Researcher: The target is an SH3 domain-containing protein from Rhodobacterales, possibly just one domain of it: MGSHQVVADWDAAYDDPILLKEGEEFWLTGKTDNWDGYVWVWAKNQAGQEGWIPDNLANSIGSKTYATTDFSALELTCRQGEELHGRAETHGWVLCKNAVGLEGWVPAKNLKRIPNP

The starting binder is a nanobody: EVQLLESGGGEVQPGGSLRLSCAASGFTVSDFAMSWYRQAPGKQREWVSTITIKGRTYYAESVKGRFTISRDNAKNTLYLQMSSLRAEDTAVYYCAKLGGMGSRSDGGSVSWGQGTLVTVKP

Backbone model:
Amino acid sequence: MGSHQVVADWDAAYDDPILLKEGEEFWLTGKTDNWDGYVWVWAKNQAGQEGWIPDNLANSIGSKTYATTDFSALELTCRQGEELHGRAETHGWVLCKNAVGLEGWVPAKNLKRIPNP
Amino acid sequence: EVQLLESGGGEVQPGGSLRLSCAASGFTVSDFAMSWYRQAPGKQREWVSTITIKGRTYYAESVKGRFTISRDNAKNTLYLQMSSLRAEDTAVYYCAKLGGMGSRSDGGSVSWGQGTLVTVKP
């Protein structure tokens, strides 16, 4: 993904983000939400964590649902002017790592991509 | 349809208190992170406070210790208790519904109310 500059502050909102491992069975409650053209689904994992996840993380096989990839809903607090390294983007969010190695999601609208020379 | 209706704004003397309310309909308040933002004339909208799904609270440094965010799930209502108010707290205050990772950015993914004006007299 590459370098991004924070153009507006972001403060992480969740204190127990849901975590999924690729291939892990998890459960959908049937709650959905749609905003900014993206579909989110409410999920519960085996550890009892729950939260909204992007709909494309759910692979339903028969009556069971499995995670399509490793996923953490953890957000990254950041301040305007900061440079972050992005490695994934989904549903209007970029998975970023900061200068001290902390990783989490930041809304794409809070970021400006810095092109490589 | 998601609706957020802020109320409780008004004029107050420095050092005074107000409680803002945000009545929500079309969704359940406890299913989402909920936030307060404010916008002073001529300035960008700024984050004030968030309550998470699990009930943990976070505050902007400028309001920490003076403002308290809370919710009443039975009334489907978000609150902001403001105390020790200062002239710089004068702004329109907005309630915001935040979904998963994609709902807190400014612009299309956050559901906003109409705002309630708080004026702290000089």

What is the site like?

Modeller: The target offers several tryptophans, including Trp35, Trp40, Trp52, Trp93 and Trp105, an acidic loop from Trp10 to Asp16, and another loop carrying Ala73 and Glu75. Numbering runs sequentially along each chain, without an antibody scheme. All structures and binding effects here are computed, not measured.

Researcher: Would Asp31→Ala in the binder's CDR1 count as an affinity-maturing swap?

Modeller: No, it erodes predicted affinity. Neither version has a reliable placement on the target, so contacts cannot explain why. The starting design remains the incumbent, the best so far, on which the next swap is made.

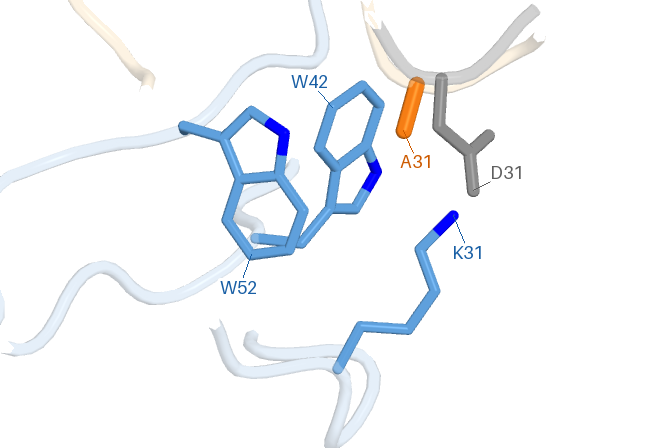
Asp31→Ala, with the old side chain gray, the new one orange, and target Lys31, Trp42 and Trp52 blue. Only one of the repeated predictions is pictured each time, with dashes for its possible hydrogen bonds; only those that persist from model to model count as bonds in the text.

Researcher: How does binding shift, if at all, with Gly100→Pro in CDR3?

Modeller: It shifts sharply upward in the prediction, making this the new incumbent. The binder now takes a definite pose, with Pro100 nestled against target Trp35, Trp40 and Trp52. Proline's ring suits aromatic faces and restricts the backbone, so it probably both fills space and steadies the loop.

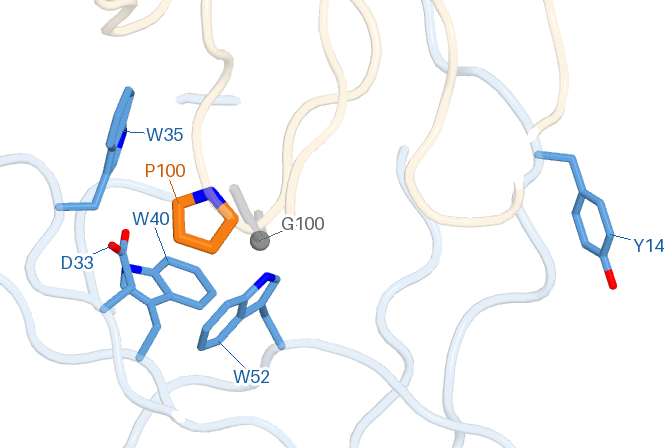
Gly100→Pro with target Trp35, Trp40 and Trp52.

Researcher: Does Lys54→Ser + Met101→Glu cost us anything?

Modeller: Yes, much of the predicted binding is lost, along with any dependable pose. Lys54 in CDR2 hydrogen-bonds to the backbone of target Asp15, Asp16 and Glu50, while Met101 in CDR3 lies among target Trp40, Phe71, Ala73, Trp93 and Trp105. Serine may be too short, and glutamate's charge ill suited to that hydrophobic pocket, but their effects cannot be separated.

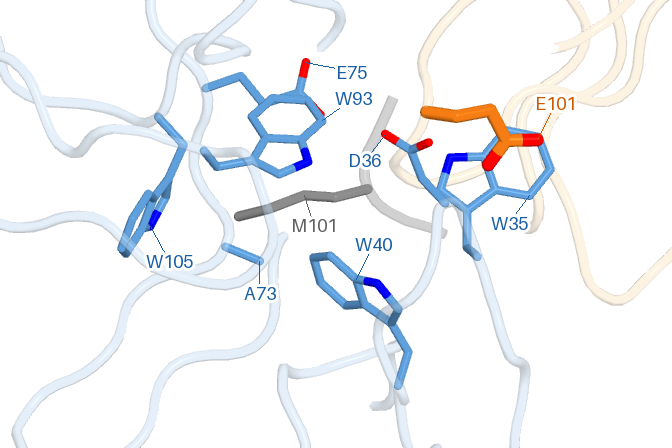
Met101→Glu laid onto the incumbent's pose, with target Trp40, Glu75, Trp93 and Trp105.

Researcher: What does Pro100→Gly + Val110→Pro do to affinity?

Modeller: It lowers the computed affinity. Glycine only grazes the target tryptophans that Pro100 rests against, and either residue at CDR3 position 110 just brushes target Trp35. Binder Ser103 and Arg104 gain hydrogen bonds, while Lys54 loses some. Removing Pro100 is the likely cause, given its effect alone.

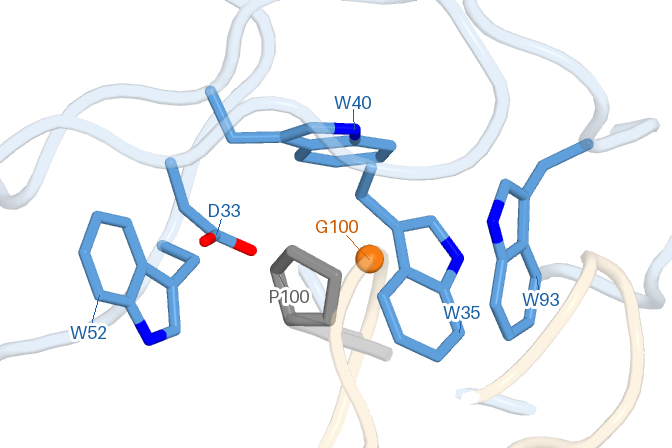
Pro100→Gly with target Trp35, Trp40, Trp52 and Trp93.

Researcher: Relative to the incumbent, would Lys97→Trp be expected to raise or lower binding?

Modeller: Lower it, and by a wide predicted margin. Lys97, at the base of CDR3, forms a salt bridge with target Asp33, whereas the variant finds no convincing pose. Tryptophan cannot pair with that charge, and its bulk may also disturb the loop.

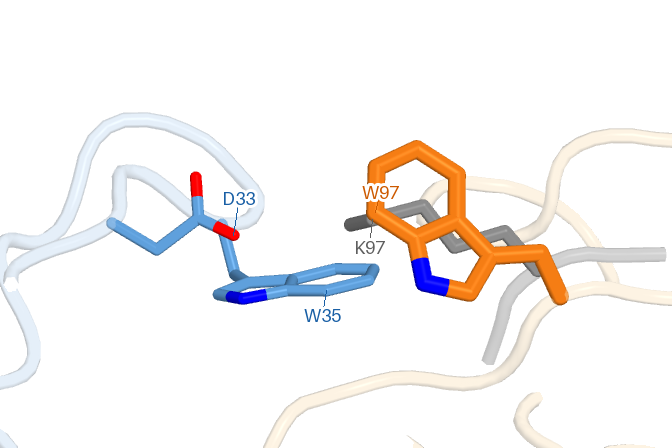
Lys97→Trp with target Asp33 and Trp35.

Researcher: How does Thr52→Ser in CDR2 change affinity?

Modeller: It is predicted to lower it greatly. Serine keeps the hydrogen bond to target Asp15 but loses threonine's packing against it. Binder Ile53 also loses its backbone bond to that aspartate, and Lys54 trades a bond to target Glu50 for a salt bridge with Asp16. Threonine's methyl group may help seat the whole of CDR2.

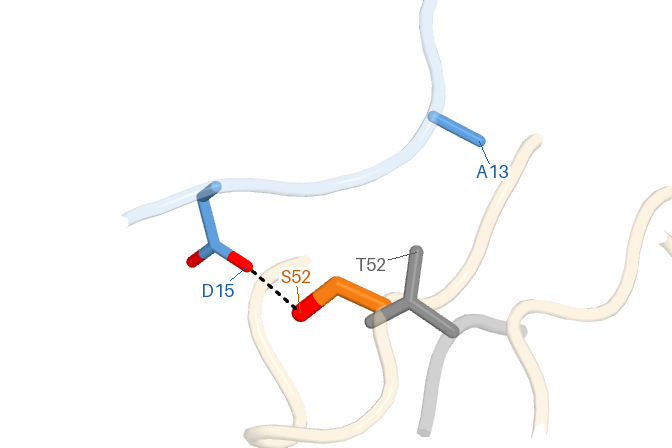
Thr52→Ser with target Ala13 and Asp15.

Researcher: Would Tyr58→Phe, also in CDR2, mature affinity?

Modeller: No, it badly erodes modelled affinity. Tyr58 lies against target Ala13 and hydrogen-bonds to the backbone of Tyr14. Phenylalanine lacks the hydroxyl and hardly reaches Ala13, while binder Ile53 and Lys54 lose bonds to target Asp15. Binder Ser103 picks up contact with target Trp10, but that apparently cannot replace a polar anchor.

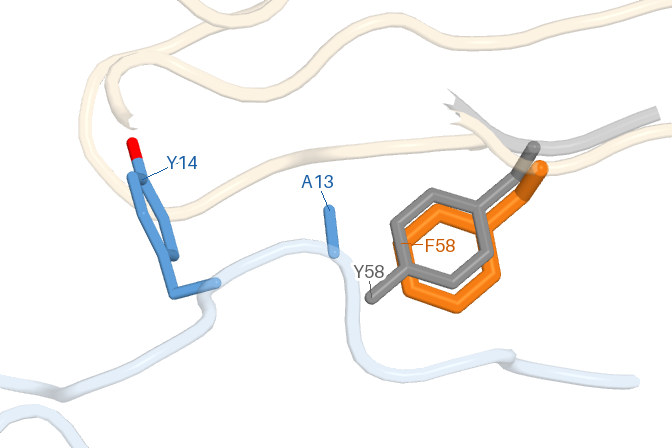
Tyr58→Phe with target Ala13 and Tyr14.

Researcher: Can you tell me how binding shifts with Tyr58→Leu?

Modeller: Predicted binding shifts steeply downward, and no trustworthy pose remains. Leucine has neither the ring that meets target Ala13 nor a donor for the Tyr14 backbone, which fits the idea of a polar anchor here.

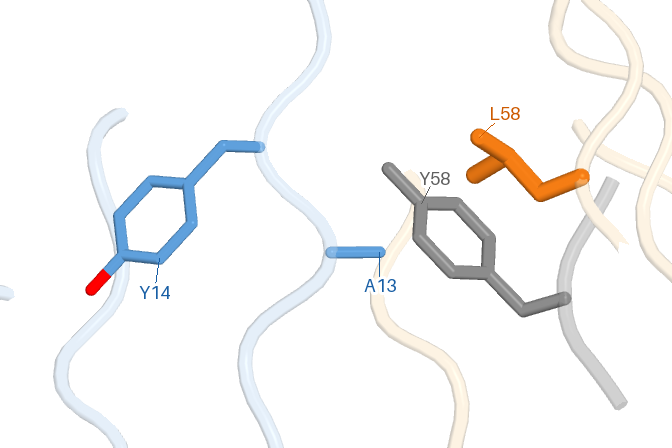
Tyr58→Leu with target Ala13 and Tyr14.

Researcher: Is there any cost to Met101→Phe + Arg104→Tyr in CDR3?

Modeller: Yes, predicted binding is lost. Phe101 contacts the same pocket residues as methionine, and Tyr104 still lies against target Asp11, but without arginine's salt bridge. The missing charge pair is a plausible cause, though a rigid ring might also fit the pocket less well.

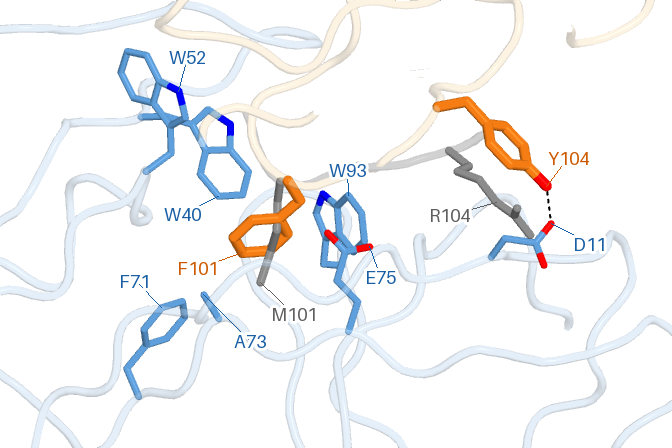
Met101→Phe + Arg104→Tyr with target Asp11, Trp40, Phe71 and Trp93.

Researcher: What does Pro100→Gly + Val110→Thr do to affinity?

Modeller: It lowers it in the model. Glycine again gives up snug contact with the target tryptophans, and Thr110 has no lasting partner where valine skims target Trp35. CDR2 loses hydrogen bonds to target Asp15, although Lys54 gains a salt bridge with target Asp16. The proline again looks important, but the threonine may contribute to the loss.

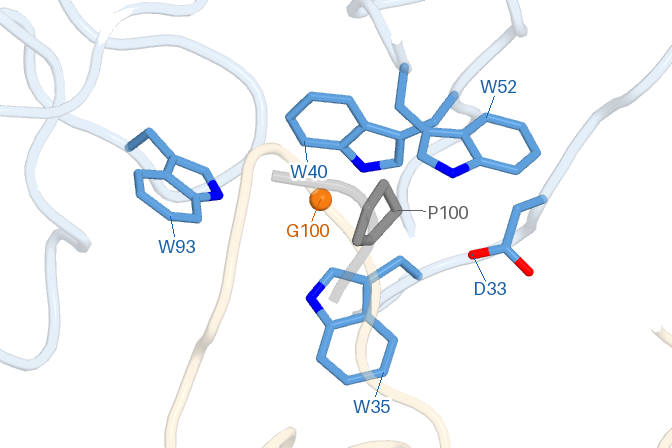
Pro100→Gly with target Asp33, Trp35, Trp40 and Trp52.

Researcher: Would you expect Ser103→Val + Val110→Met to raise or lower binding?

Modeller: Lower it, the prediction says. Ser103 in CDR3 touches target Ala13 and hydrogen-bonds to its backbone. Valine contacts target Asp11 and Ala13 but forfeits that bond, while Met110 stays as marginal to target Trp35 as its predecessor. A branched, nonpolar group may sit poorly at 103, though neither swap is isolated.

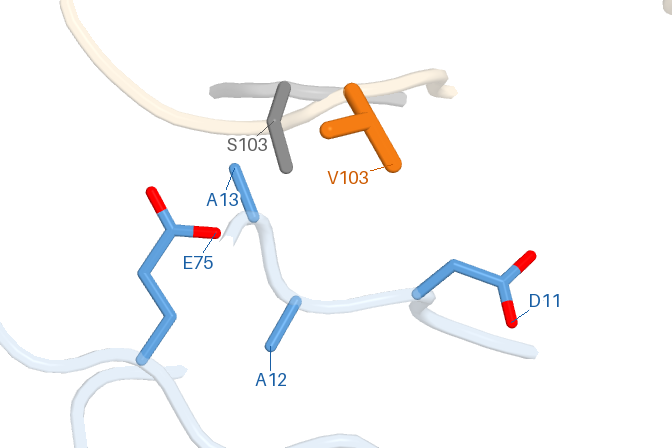
Ser103→Val with target Asp11, Ala12, Ala13 and Glu75.

Researcher: How does Arg56→Gln + Leu98→Thr change affinity?

Modeller: It is expected to lower it. Arg56 in CDR2 rests along target Tyr14 and Asp15, which glutamine scarcely reaches. CDR3 position 98 only brushes target Trp35 either way. Losing a long, positive side chain beside the acidic loop could explain it, although Leu98 might matter for the binder's own shape.

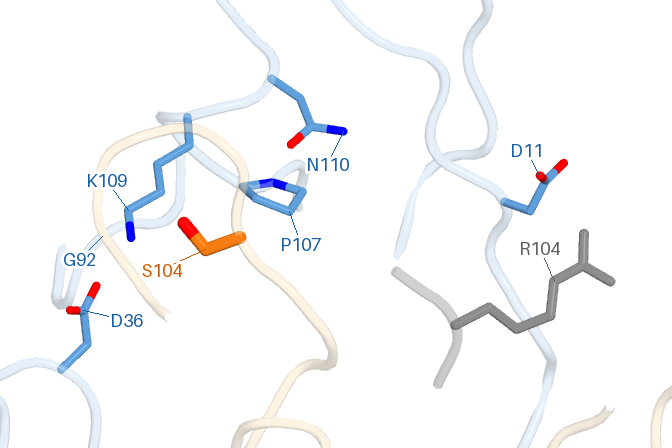
Arg104→Ser, from the variant Tyr58→Leu + Arg104→Ser, laid onto the incumbent's pose with target Asp11, Asp36 and Lys109.

Researcher: And the design that comes just before that one, Tyr58→Leu + Arg104→Ser: is it affinity-maturing?

Modeller: No, it severely erodes predicted affinity and leaves no reliable pose. It removes both the Tyr58 hydroxyl that bonds to target Tyr14 and the Arg104 charge that pairs with target Asp11. Tyr58→Leu is very damaging alone, so this says little about Ser104. The incumbent still carries only Gly100→Pro.

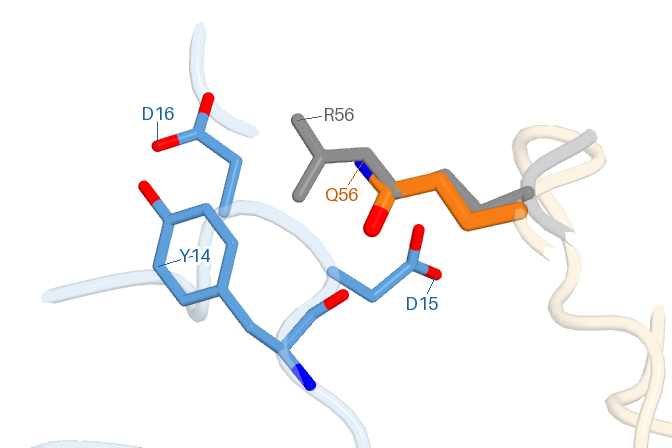
Arg56→Gln, from the variant Arg56→Gln + Leu98→Thr, with target Tyr14, Asp15 and Asp16.

Researcher: How does binding shift, if at all, with Lys54→Arg + Ser105→Thr?

Modeller: Predicted binding shifts upward, and both swaps enter the incumbent. Arg54 keeps lysine's hydrogen bonds and adds packing against target Asp16, while CDR3 position 105 only grazes target Trp10 either way. New salt bridges join binder Arg56 to target Asp16 and binder Asp106 to target Lys109. Binder Ser109 exchanges contacts with target Trp35 and Lys109 for a bond to Asp36. Arginine's broad charged group plausibly suits the acidic loop, but the credit belongs to the pair.

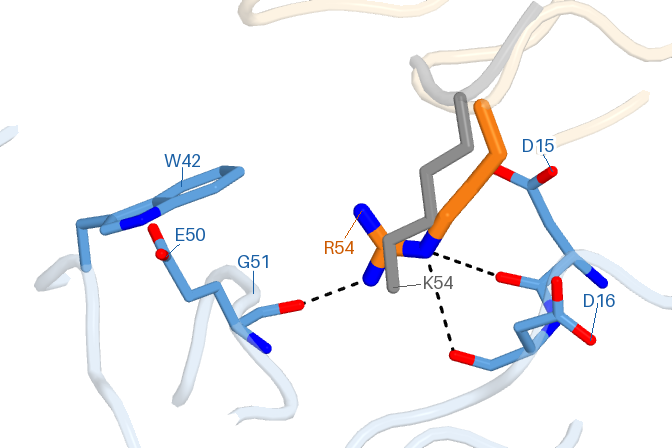
Lys54→Arg with target Asp15, Asp16, Trp42 and Glu50.

Researcher: Does Ser103→Gly + Asp106→Gly cost us binding?

Modeller: No, it gains predicted binding and becomes the incumbent. Ser103 has only faint contacts by this stage, whereas Gly103 bonds through its backbone to target Glu75. Gly106 gives up the salt bridge with target Lys109, but binder Met101 now meets target Glu75, and Arg104 pairs backbone to backbone with target Asp11. Together, the glycines may let CDR3 settle closer.

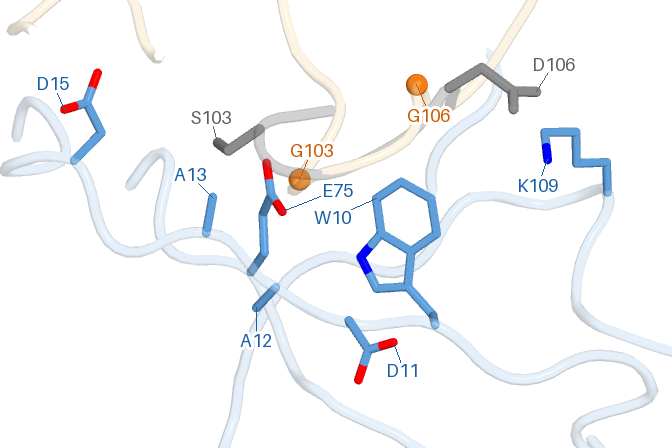
Ser103→Gly + Asp106→Gly with target Trp10, Asp11, Glu75 and Lys109.

Researcher: What does Gly108→Arg in CDR3 do to affinity?

Modeller: Nothing meaningful; computed affinity holds steady and the incumbent stays. Where glycine only skims the surface, arginine lies against target Lys109 and bonds to its backbone. However, binder Ser109 loses its backbone bonds to target Trp35 and Asp36, so gains and losses may cancel.

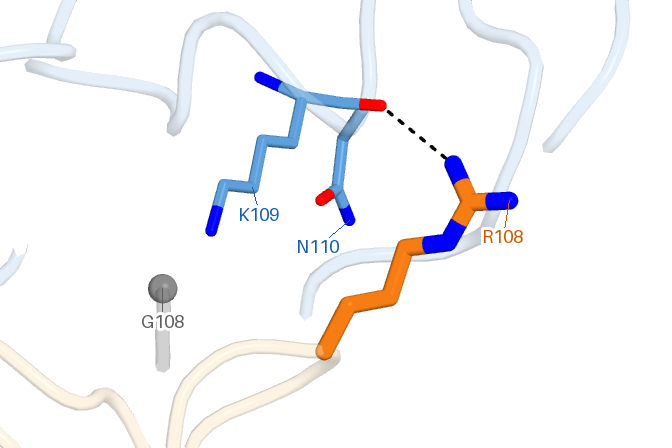
Gly108→Arg with target Lys109 and Asn110, the old binder laid onto the new pose.

Researcher: Against the incumbent, would Tyr58→Trp + Gly102→Thr raise or lower binding?

Modeller: Neither; predicted binding is about unchanged, and the swaps are not kept. Trp58 contacts target Ala13 and Tyr14, with its hydrogen bond going to the backbone of Ala13 instead of Tyr14. Thr102 in CDR3 retains glycine's backbone bond to target Glu75. Tryptophan may substitute because, like tyrosine, it combines a ring with a donor.

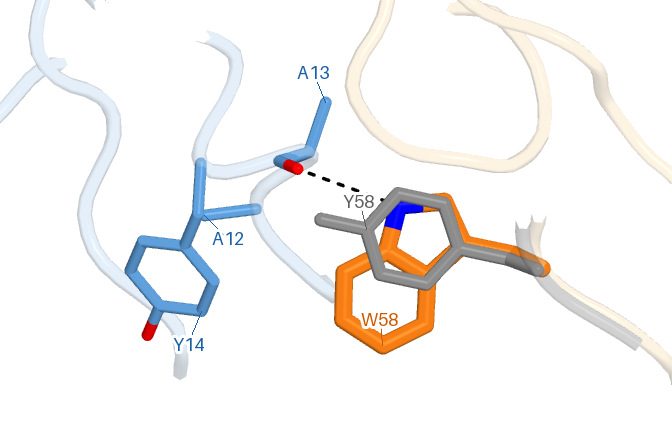
Tyr58→Trp with target Ala12, Ala13 and Tyr14.

Researcher: How does Lys97→Gly + Gly103→Glu change affinity?

Modeller: It is predicted to lower it sharply, with no settled pose. In this incumbent Lys97 only brushes target Asp33, and Gly103 bonds to target Glu75. Glutamate could be crowded or repelled there, and glycine at 97 could loosen the base of CDR3. Either or both may be responsible.

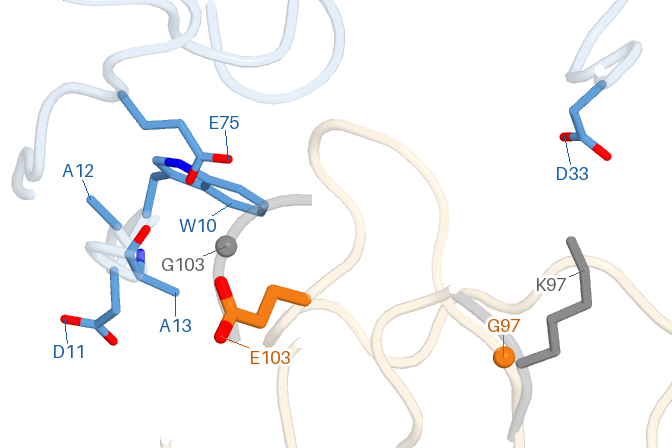
Lys97→Gly + Gly103→Glu laid onto the incumbent's pose, with target Asp11, Ala13, Asp33 and Glu75.

Researcher: Which design is best overall?

Modeller: The one carrying Lys54→Arg + Gly100→Pro + Ser103→Gly + Ser105→Thr + Asp106→Gly. It has a confidently modelled interface and is predicted to bind far better than the start: EVQLLESGGGEVQPGGSLRLSCAASGFTVSDFAMSWYRQAPGKQREWVSTITIRGRTYYAESVKGRFTISRDNAKNTLYLQMSSLRAEDTAVYYCAKLGPMGGRTGGGSVSWGQGTLVTVKP

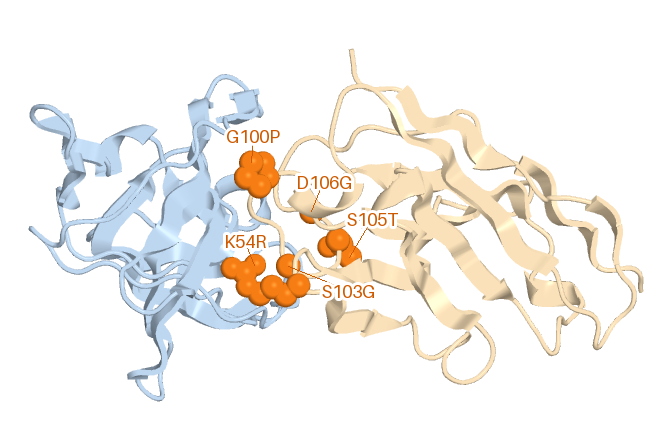
The whole final complex, with the target pale blue, the binder pale orange and side chains that differ from the start as orange spheres.

Researcher: What does this target want from a binder?

Modeller: The predictions favor nonpolar side chains in CDR3 against the target's tryptophans: proline at 100, the only gain traced to a single swap, and methionine at 101. Beside them, Gly102, Gly103 and Arg104 offer backbone hydrogen bonds to target Glu75 and Asp11, and Ser109 bonds to target Trp35 and Asp36.

Along the acidic loop, they favor hydrogen bonding and positive charge in CDR2: threonine at 52, arginine at 54 and 56, and an aromatic donor at 58. In CDR1, binder Asp31 pairs with target Lys31 in the final model, and Phe32 rests on target Trp52.

They disfavor trimming Thr52 to serine, removing the donor at 58, putting tryptophan at 97 and changing Asp31 to alanine. Glutamate at 101 or 103 also looks risky, though it appears only in paired swaps. Even a conservative change can carry a large predicted cost here when it removes one well-placed methyl or hydroxyl.